Client: The target is an acyl carrier protein from Mycoplasmatota, or possibly one domain of it. The site is a largely helical, glutamate-rich surface with neighbouring loops, and the binder is an antibody Fv.

Target: MKNFYNYNMNKSVKEIVLNELKKYTKKSFGENTLLAELNIDSLDLAEIIIEAEEKFGIEIADEELMKVKTINDIILLIEKSKN

Starting Fv: VH: QVQLTESGPGLVAPSQSLSITCTVSGFSLTRRRVHWVRQPPGKGLEWLVVIRALRGKYYNSALKSRLSISKDNSKSQVFLKMNSLQTDDTAMYYCARGRGSGYWGQGTTLTVSS VL: DIELTQSPATLSVTPGDSVSLSCRASQSVSSDLHWYQQKSHESPRLLIKYASQLQSGIPSRFSGSGSGTDFTLSINSVETEDFGMYFCQQDEDIEWTFGGGTKLEIK

Consultant: Every structure and binding effect here is computed, with nothing measured. H: and L: mark the heavy and light chains, numbered sequentially along each, and unprefixed residues are the target's. Each variant is built on and compared with the incumbent, the best design so far.

Client: H:R32 forms a salt bridge with E53 and rests against E54, which H:G98 only grazes. What does H:R32Y/H:G98H do to binding?

Consultant: It is predicted to weaken binding greatly, and no reliable pose emerges. Lost charge pairing or crowding where glycine stood could be responsible.

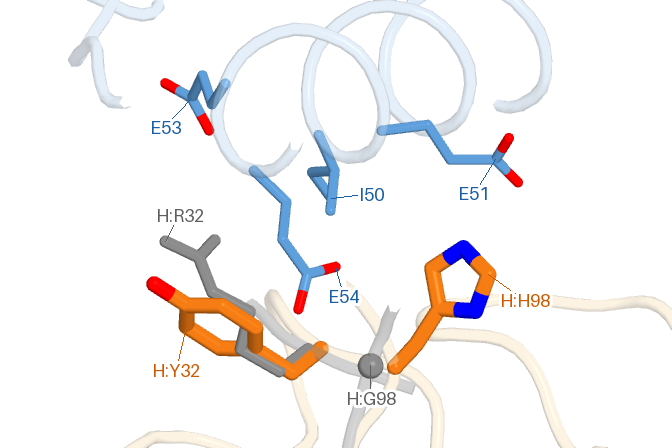
H:R32Y/H:G98H near E53 and E54, with old side chains gray, new ones orange and target residues blue. Each close-up shows one of several predicted models, with close polar atoms joined by dashes; a bond that most other predictions lack is treated as absent in the text.

Client: In CDR-H2, H:L54 lies against L43, E47 and I50, while H:R55 pairs with D41 and D44. Describe the consequence of H:L54W/H:R55N.

Consultant: Decline, and a steep one, in a prediction that finds no settled pose. Tryptophan may be too bulky for this patch, and asparagine cannot replace the salt bridges.

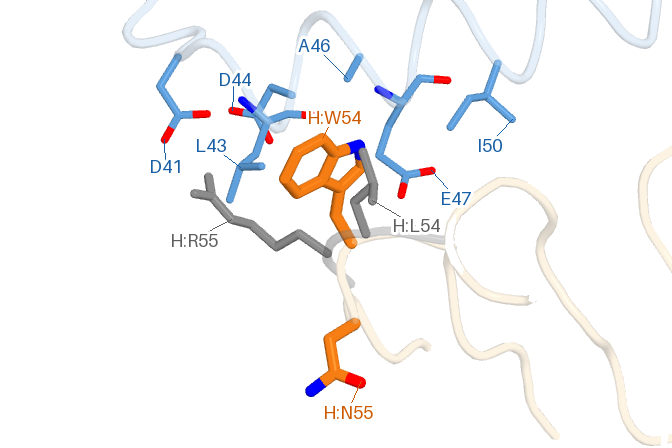
H:L54W/H:R55N beside D41, L43, D44, E47 and I50.

Client: Would the Fv bind better or worse after H:R31H/H:L54R? That changes the same leucine and an arginine paired with E53.

Consultant: Much worse, the prediction says, with no dependable placement. Both variants replacing H:L54 fare badly, suggesting that leucine suits the hydrophobic L43 and I50, though neither isolates it.

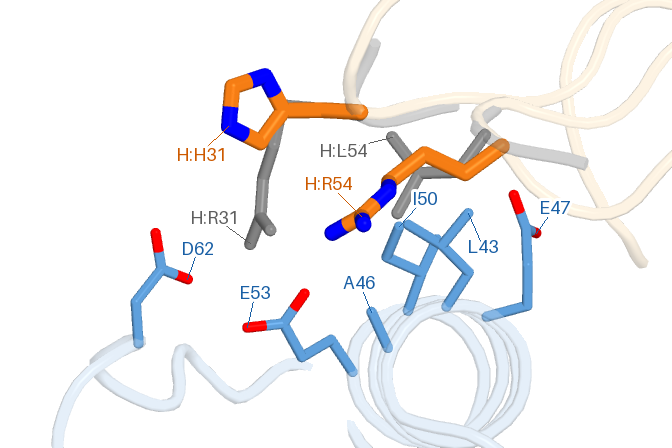
H:R31H/H:L54R with L43, E47, I50 and E53.

Client: L:Y50, in CDR-L2, leans on K55. Does L:Y50N sacrifice binding strength?

Consultant: No, predicted strength improves, making this the incumbent. Asparagine hydrogen-bonds to the K55 backbone, while H:R99 settles against K55 and H:R33 against E54. A small polar group probably fits this spot better than a ring.

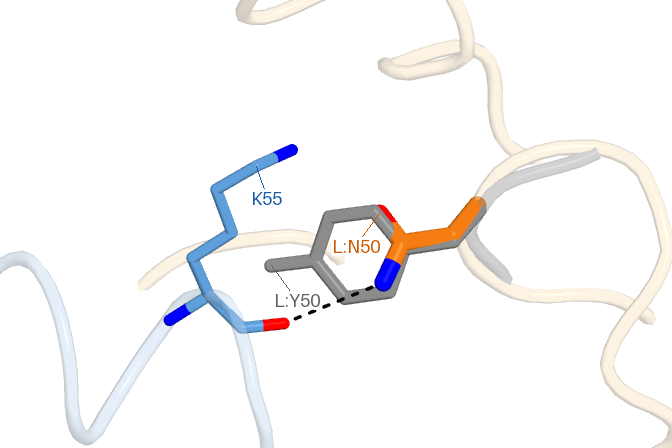
L:Y50N next to K55.

Client: L:D91, in CDR-L3, has no lasting target contact. Suppose I say L:D91Q would impair recognition. True?

Consultant: True, modelled recognition is impaired. Glutamine makes no lasting contact either, but L:S31 loses its hydrogen bond to N10 and L:D93 its salt bridge to K23. The effect seems indirect, perhaps through loop shape.

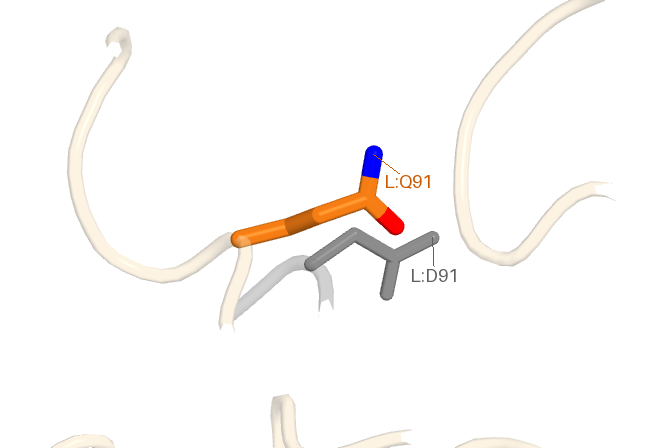
L:D91Q, with no target residue near enough to draw.

Client: H:R32 still pairs with E53, and L:S30, in CDR-L1, hydrogen-bonds to the M9 and K11 backbone. What does H:R32E/L:S30E do?

Consultant: It strengthens predicted binding, and both mutations carry forward. L:E30 lies against N10 and K11, keeping the K11 backbone bond. H:E32 gives up the salt bridge and sits near the like-charged E54, yet H:R52 gains a bridge to E51 and H:A53 meets I50. That reseating may outweigh the repulsion, but neither mutation can be credited alone.

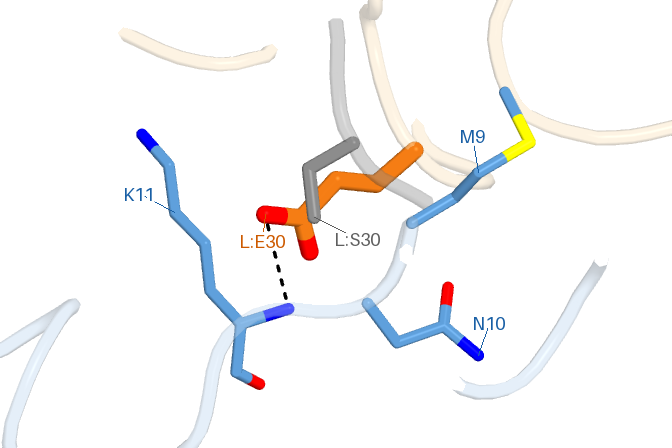
L:S30E beside M9, N10 and K11.

Client: H:R33 bridges to E51 and E54. H:R52 bridges to E20 and E51 and touches Y24 and E47. A verdict on H:R33K/H:R52I?

Consultant: Decline. The predicted drop is large, and no trustworthy pose remains. Lysine keeps its charge, so I suspect the isoleucine, which leaves a cluster of glutamates short of a positive partner.

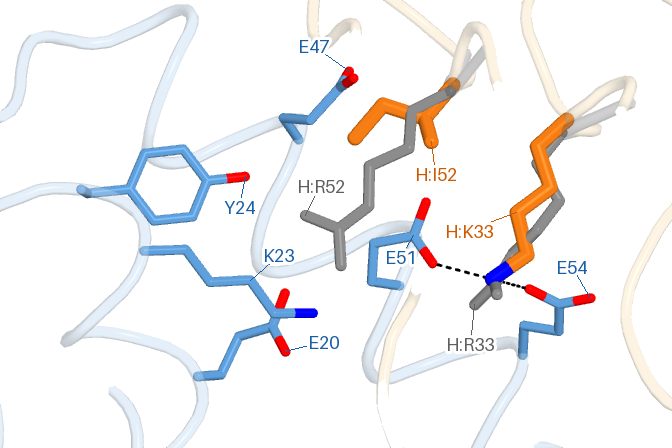
H:R33K/H:R52I among E20, Y24, E47, E51 and E54.

Client: L:E30 contacts N10 and K11, and L:D93 pairs with K23 while sitting near E20. Better or worse after L:E30Q/L:D93T?

Consultant: Far worse, apparently, and the computed pose is unreliable. Two negative charges disappear near target lysines, and losing the K23 salt bridge is a plausible cause.

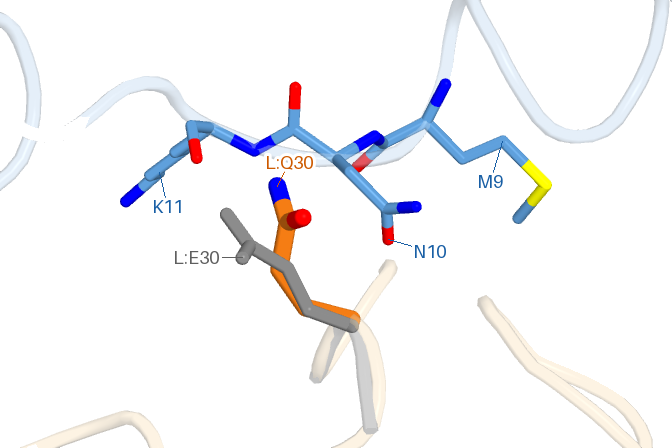
L:E30Q near M9, N10 and K11.

Client: Does H:R33K/L:E30W sacrifice strength? It replaces the arginine at E51 and E54 and the glutamate at N10 and K11.

Consultant: No, strength is expected to improve, and this becomes the incumbent. H:K33 keeps both salt bridges and nestles against E51, while L:W30 spreads over M9, N10, K11 and E15. Either could supply the gain. Lysine being acceptable here also points to H:R52I as the earlier problem.

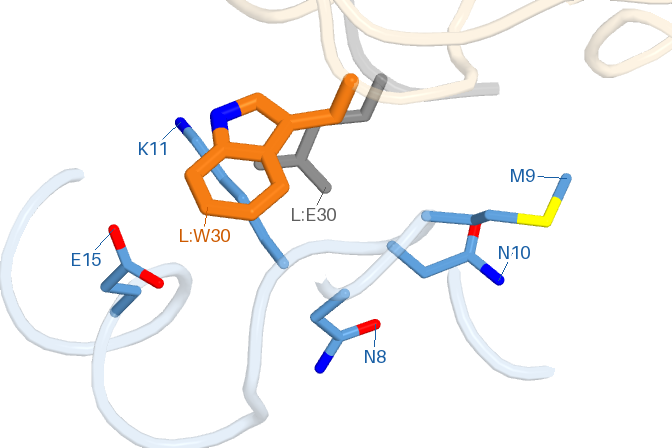
L:E30W with M9, N10, K11 and E15.

Client: L:W30 covers that stretch, and L:I94 rests on K23. Is it true that L:W30D/L:I94A would impair recognition?

Consultant: True, severely so in the prediction, and the Fv shifts position. L:D30 merely brushes N19, while L:A94 makes a backbone hydrogen bond with K22. Shrinking both side chains may remove the packing that holds the light chain in place.

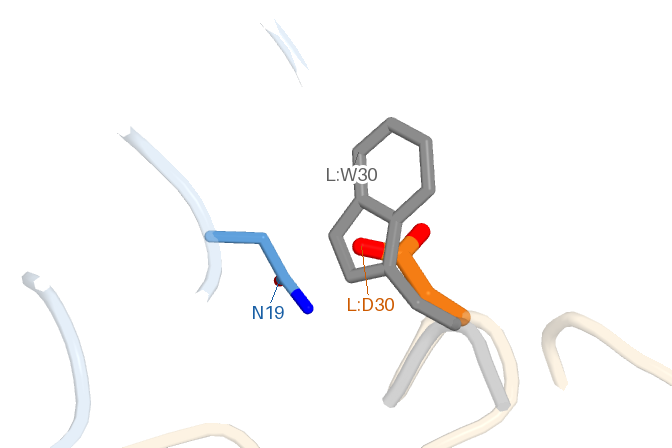
L:W30D near N19.

Client: What does L:W30G alone do, removing the ring that spans M9, N10, K11 and E15?

Consultant: Nothing notable; predicted binding holds steady, and the incumbent stays. Glycine scarcely reaches M9 and N10, so the tryptophan's broad contact seems to contribute little.

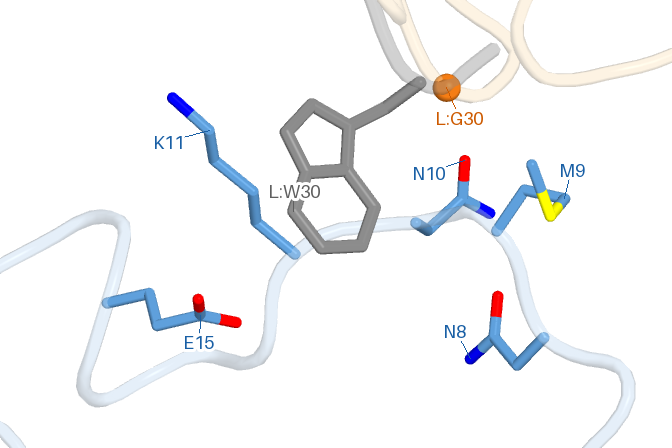
L:W30G beside M9, N10, K11 and E15.

Client: H:A53 touches I50 and makes a backbone bond to E47. L:D93 hydrogen-bonds to N19 and pairs with K23. H:A53S/L:D93I?

Consultant: Decline, predicted to be severe, without a credible pose. Serine brings a hydroxyl to a hydrophobic contact, and isoleucine can make neither of the aspartate's polar interactions. Both variants replacing L:D93 fall sharply, though each carries another mutation.

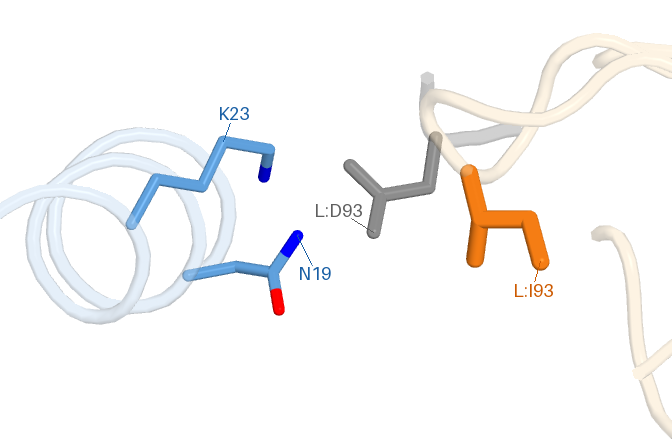
L:D93I beside N19 and K23.

Client: Better or worse after L:W30S, which trades the ring over M9, N10, K11 and E15 for the original serine?

Consultant: Neither, it should be similar, so tryptophan stays. Serine touches just N10. This tolerance suggests that the earlier gain came from H:R33K or from removing L:E30, more than from the ring itself.

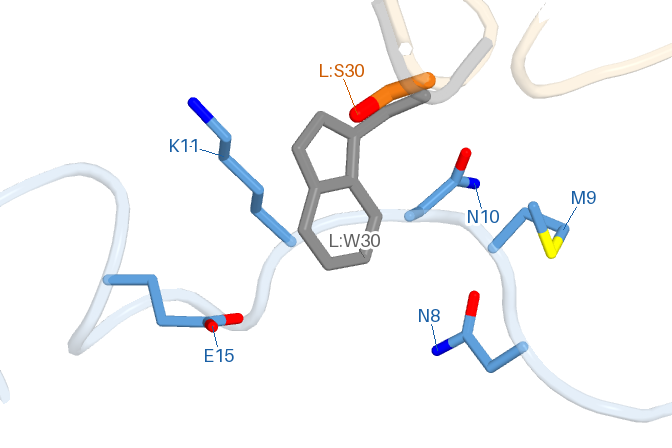
L:W30S with M9, N10, K11 and E15.

Client: H:E32 sits near E54, and L:S31 hydrogen-bonds to the M9 backbone. Does H:E32K/L:S31T sacrifice strength?

Consultant: Yes, predicted strength is sacrificed. H:K32 finds no stable partner, and L:T31 bonds to N10 instead. H:R31 regains its bridge to E53, but H:G56 loses a backbone bond to E47. Relieving a repulsion is no guarantee of improvement, and the contacts do not show which mutation is responsible.

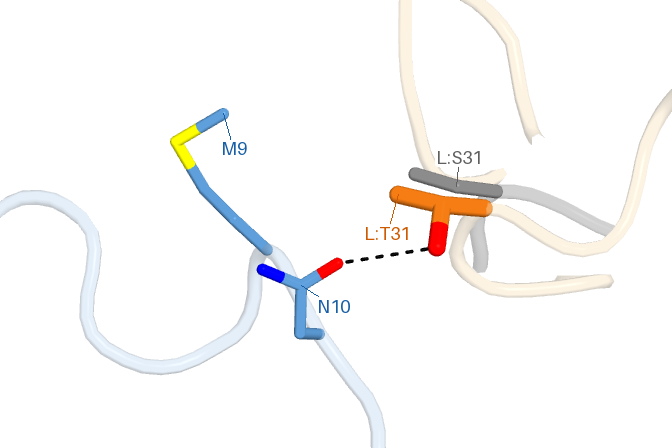
L:S31T near M9 and N10.

Client: H:R55 bridges to D41 and D44 and lies against L43, while H:Y58 rests on K23. H:R55G/H:Y58M would impair recognition: true?

Consultant: True, recognition is expected to suffer. Methionine still meets K23, but glycine only skims E47, and H:K33 and H:R52 lose contacts with E51. Giving up the two aspartate bridges is the likelier cause.

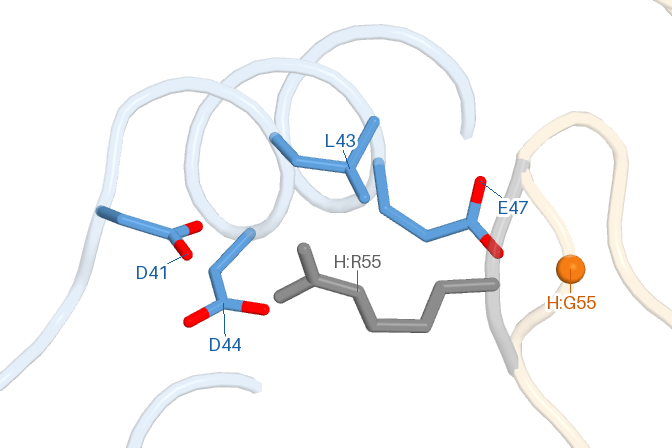
H:R55G with D41, L43, D44 and E47.

Client: H:R52 pairs with E20 and E51 and presses against E47. What does H:R52S do?

Consultant: It weakens predicted binding greatly. Serine hydrogen-bonds to E47, but both salt bridges go, and H:K33 no longer packs against E51. This single mutation isolates the arginine's importance, probably because its reach and charge serve several glutamates at once.

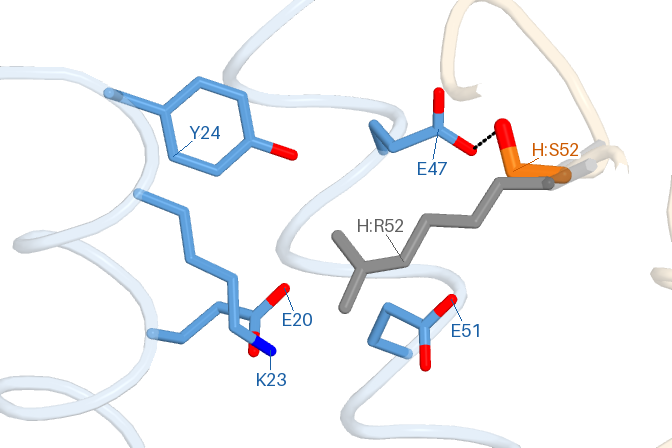
H:R52S among E20, E47 and E51.

Client: Which design comes out best overall?

Consultant: The one carrying H:R32E/H:R33K/L:S30W/L:Y50N relative to the start. Its predicted binding is far better, and its modelled interface is confident.

Final Fv: VH: QVQLTESGPGLVAPSQSLSITCTVSGFSLTREKVHWVRQPPGKGLEWLVVIRALRGKYYNSALKSRLSISKDNSKSQVFLKMNSLQTDDTAMYYCARGRGSGYWGQGTTLTVSS VL: DIELTQSPATLSVTPGDSVSLSCRASQSVWSDLHWYQQKSHESPRLLIKNASQLQSGIPSRFSGSGSGTDFTLSINSVETEDFGMYFCQQDEDIEWTFGGGTKLEIK

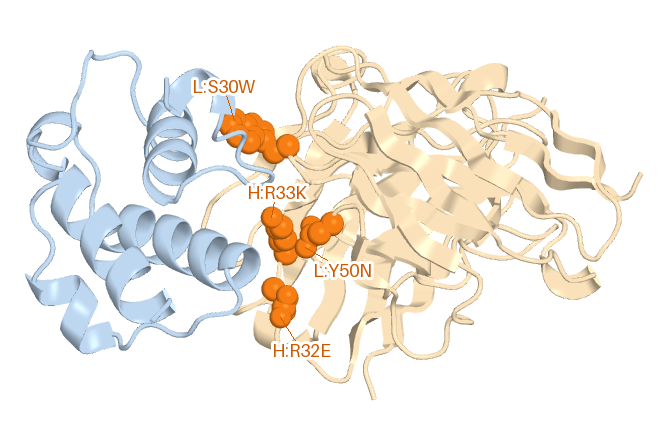
The whole final complex, with the target pale blue, the binder pale orange and side chains that differ from the start as orange spheres.

Client: So what does this target want from a binder?

Consultant: The predictions favor positive side chains that reach its acidic residues: most clearly H:R52 at E20 and E51, then H:K33 at E51 and E54, and H:R55 at D41 and D44. They also favor modest hydrophobic residues, H:A53 and H:L54, against I50 and L43, with the CDR-H2 backbone bonding to E47.

On the light chain, they favor small, polar L:N50 over tyrosine, and keeping the acidic L:D91. L:D93 and L:I94 appear to hold K23 through charge and packing, although that evidence comes from paired mutations. At L:30, tryptophan, serine and glycine all serve.

Avoid stripping the CDR-H2 arginines, putting bulk or charge at H:54, or neutralizing the CDR-L3 aspartates. Do not add positive charge indiscriminately either, since the best predicted design keeps H:E32 right beside E54.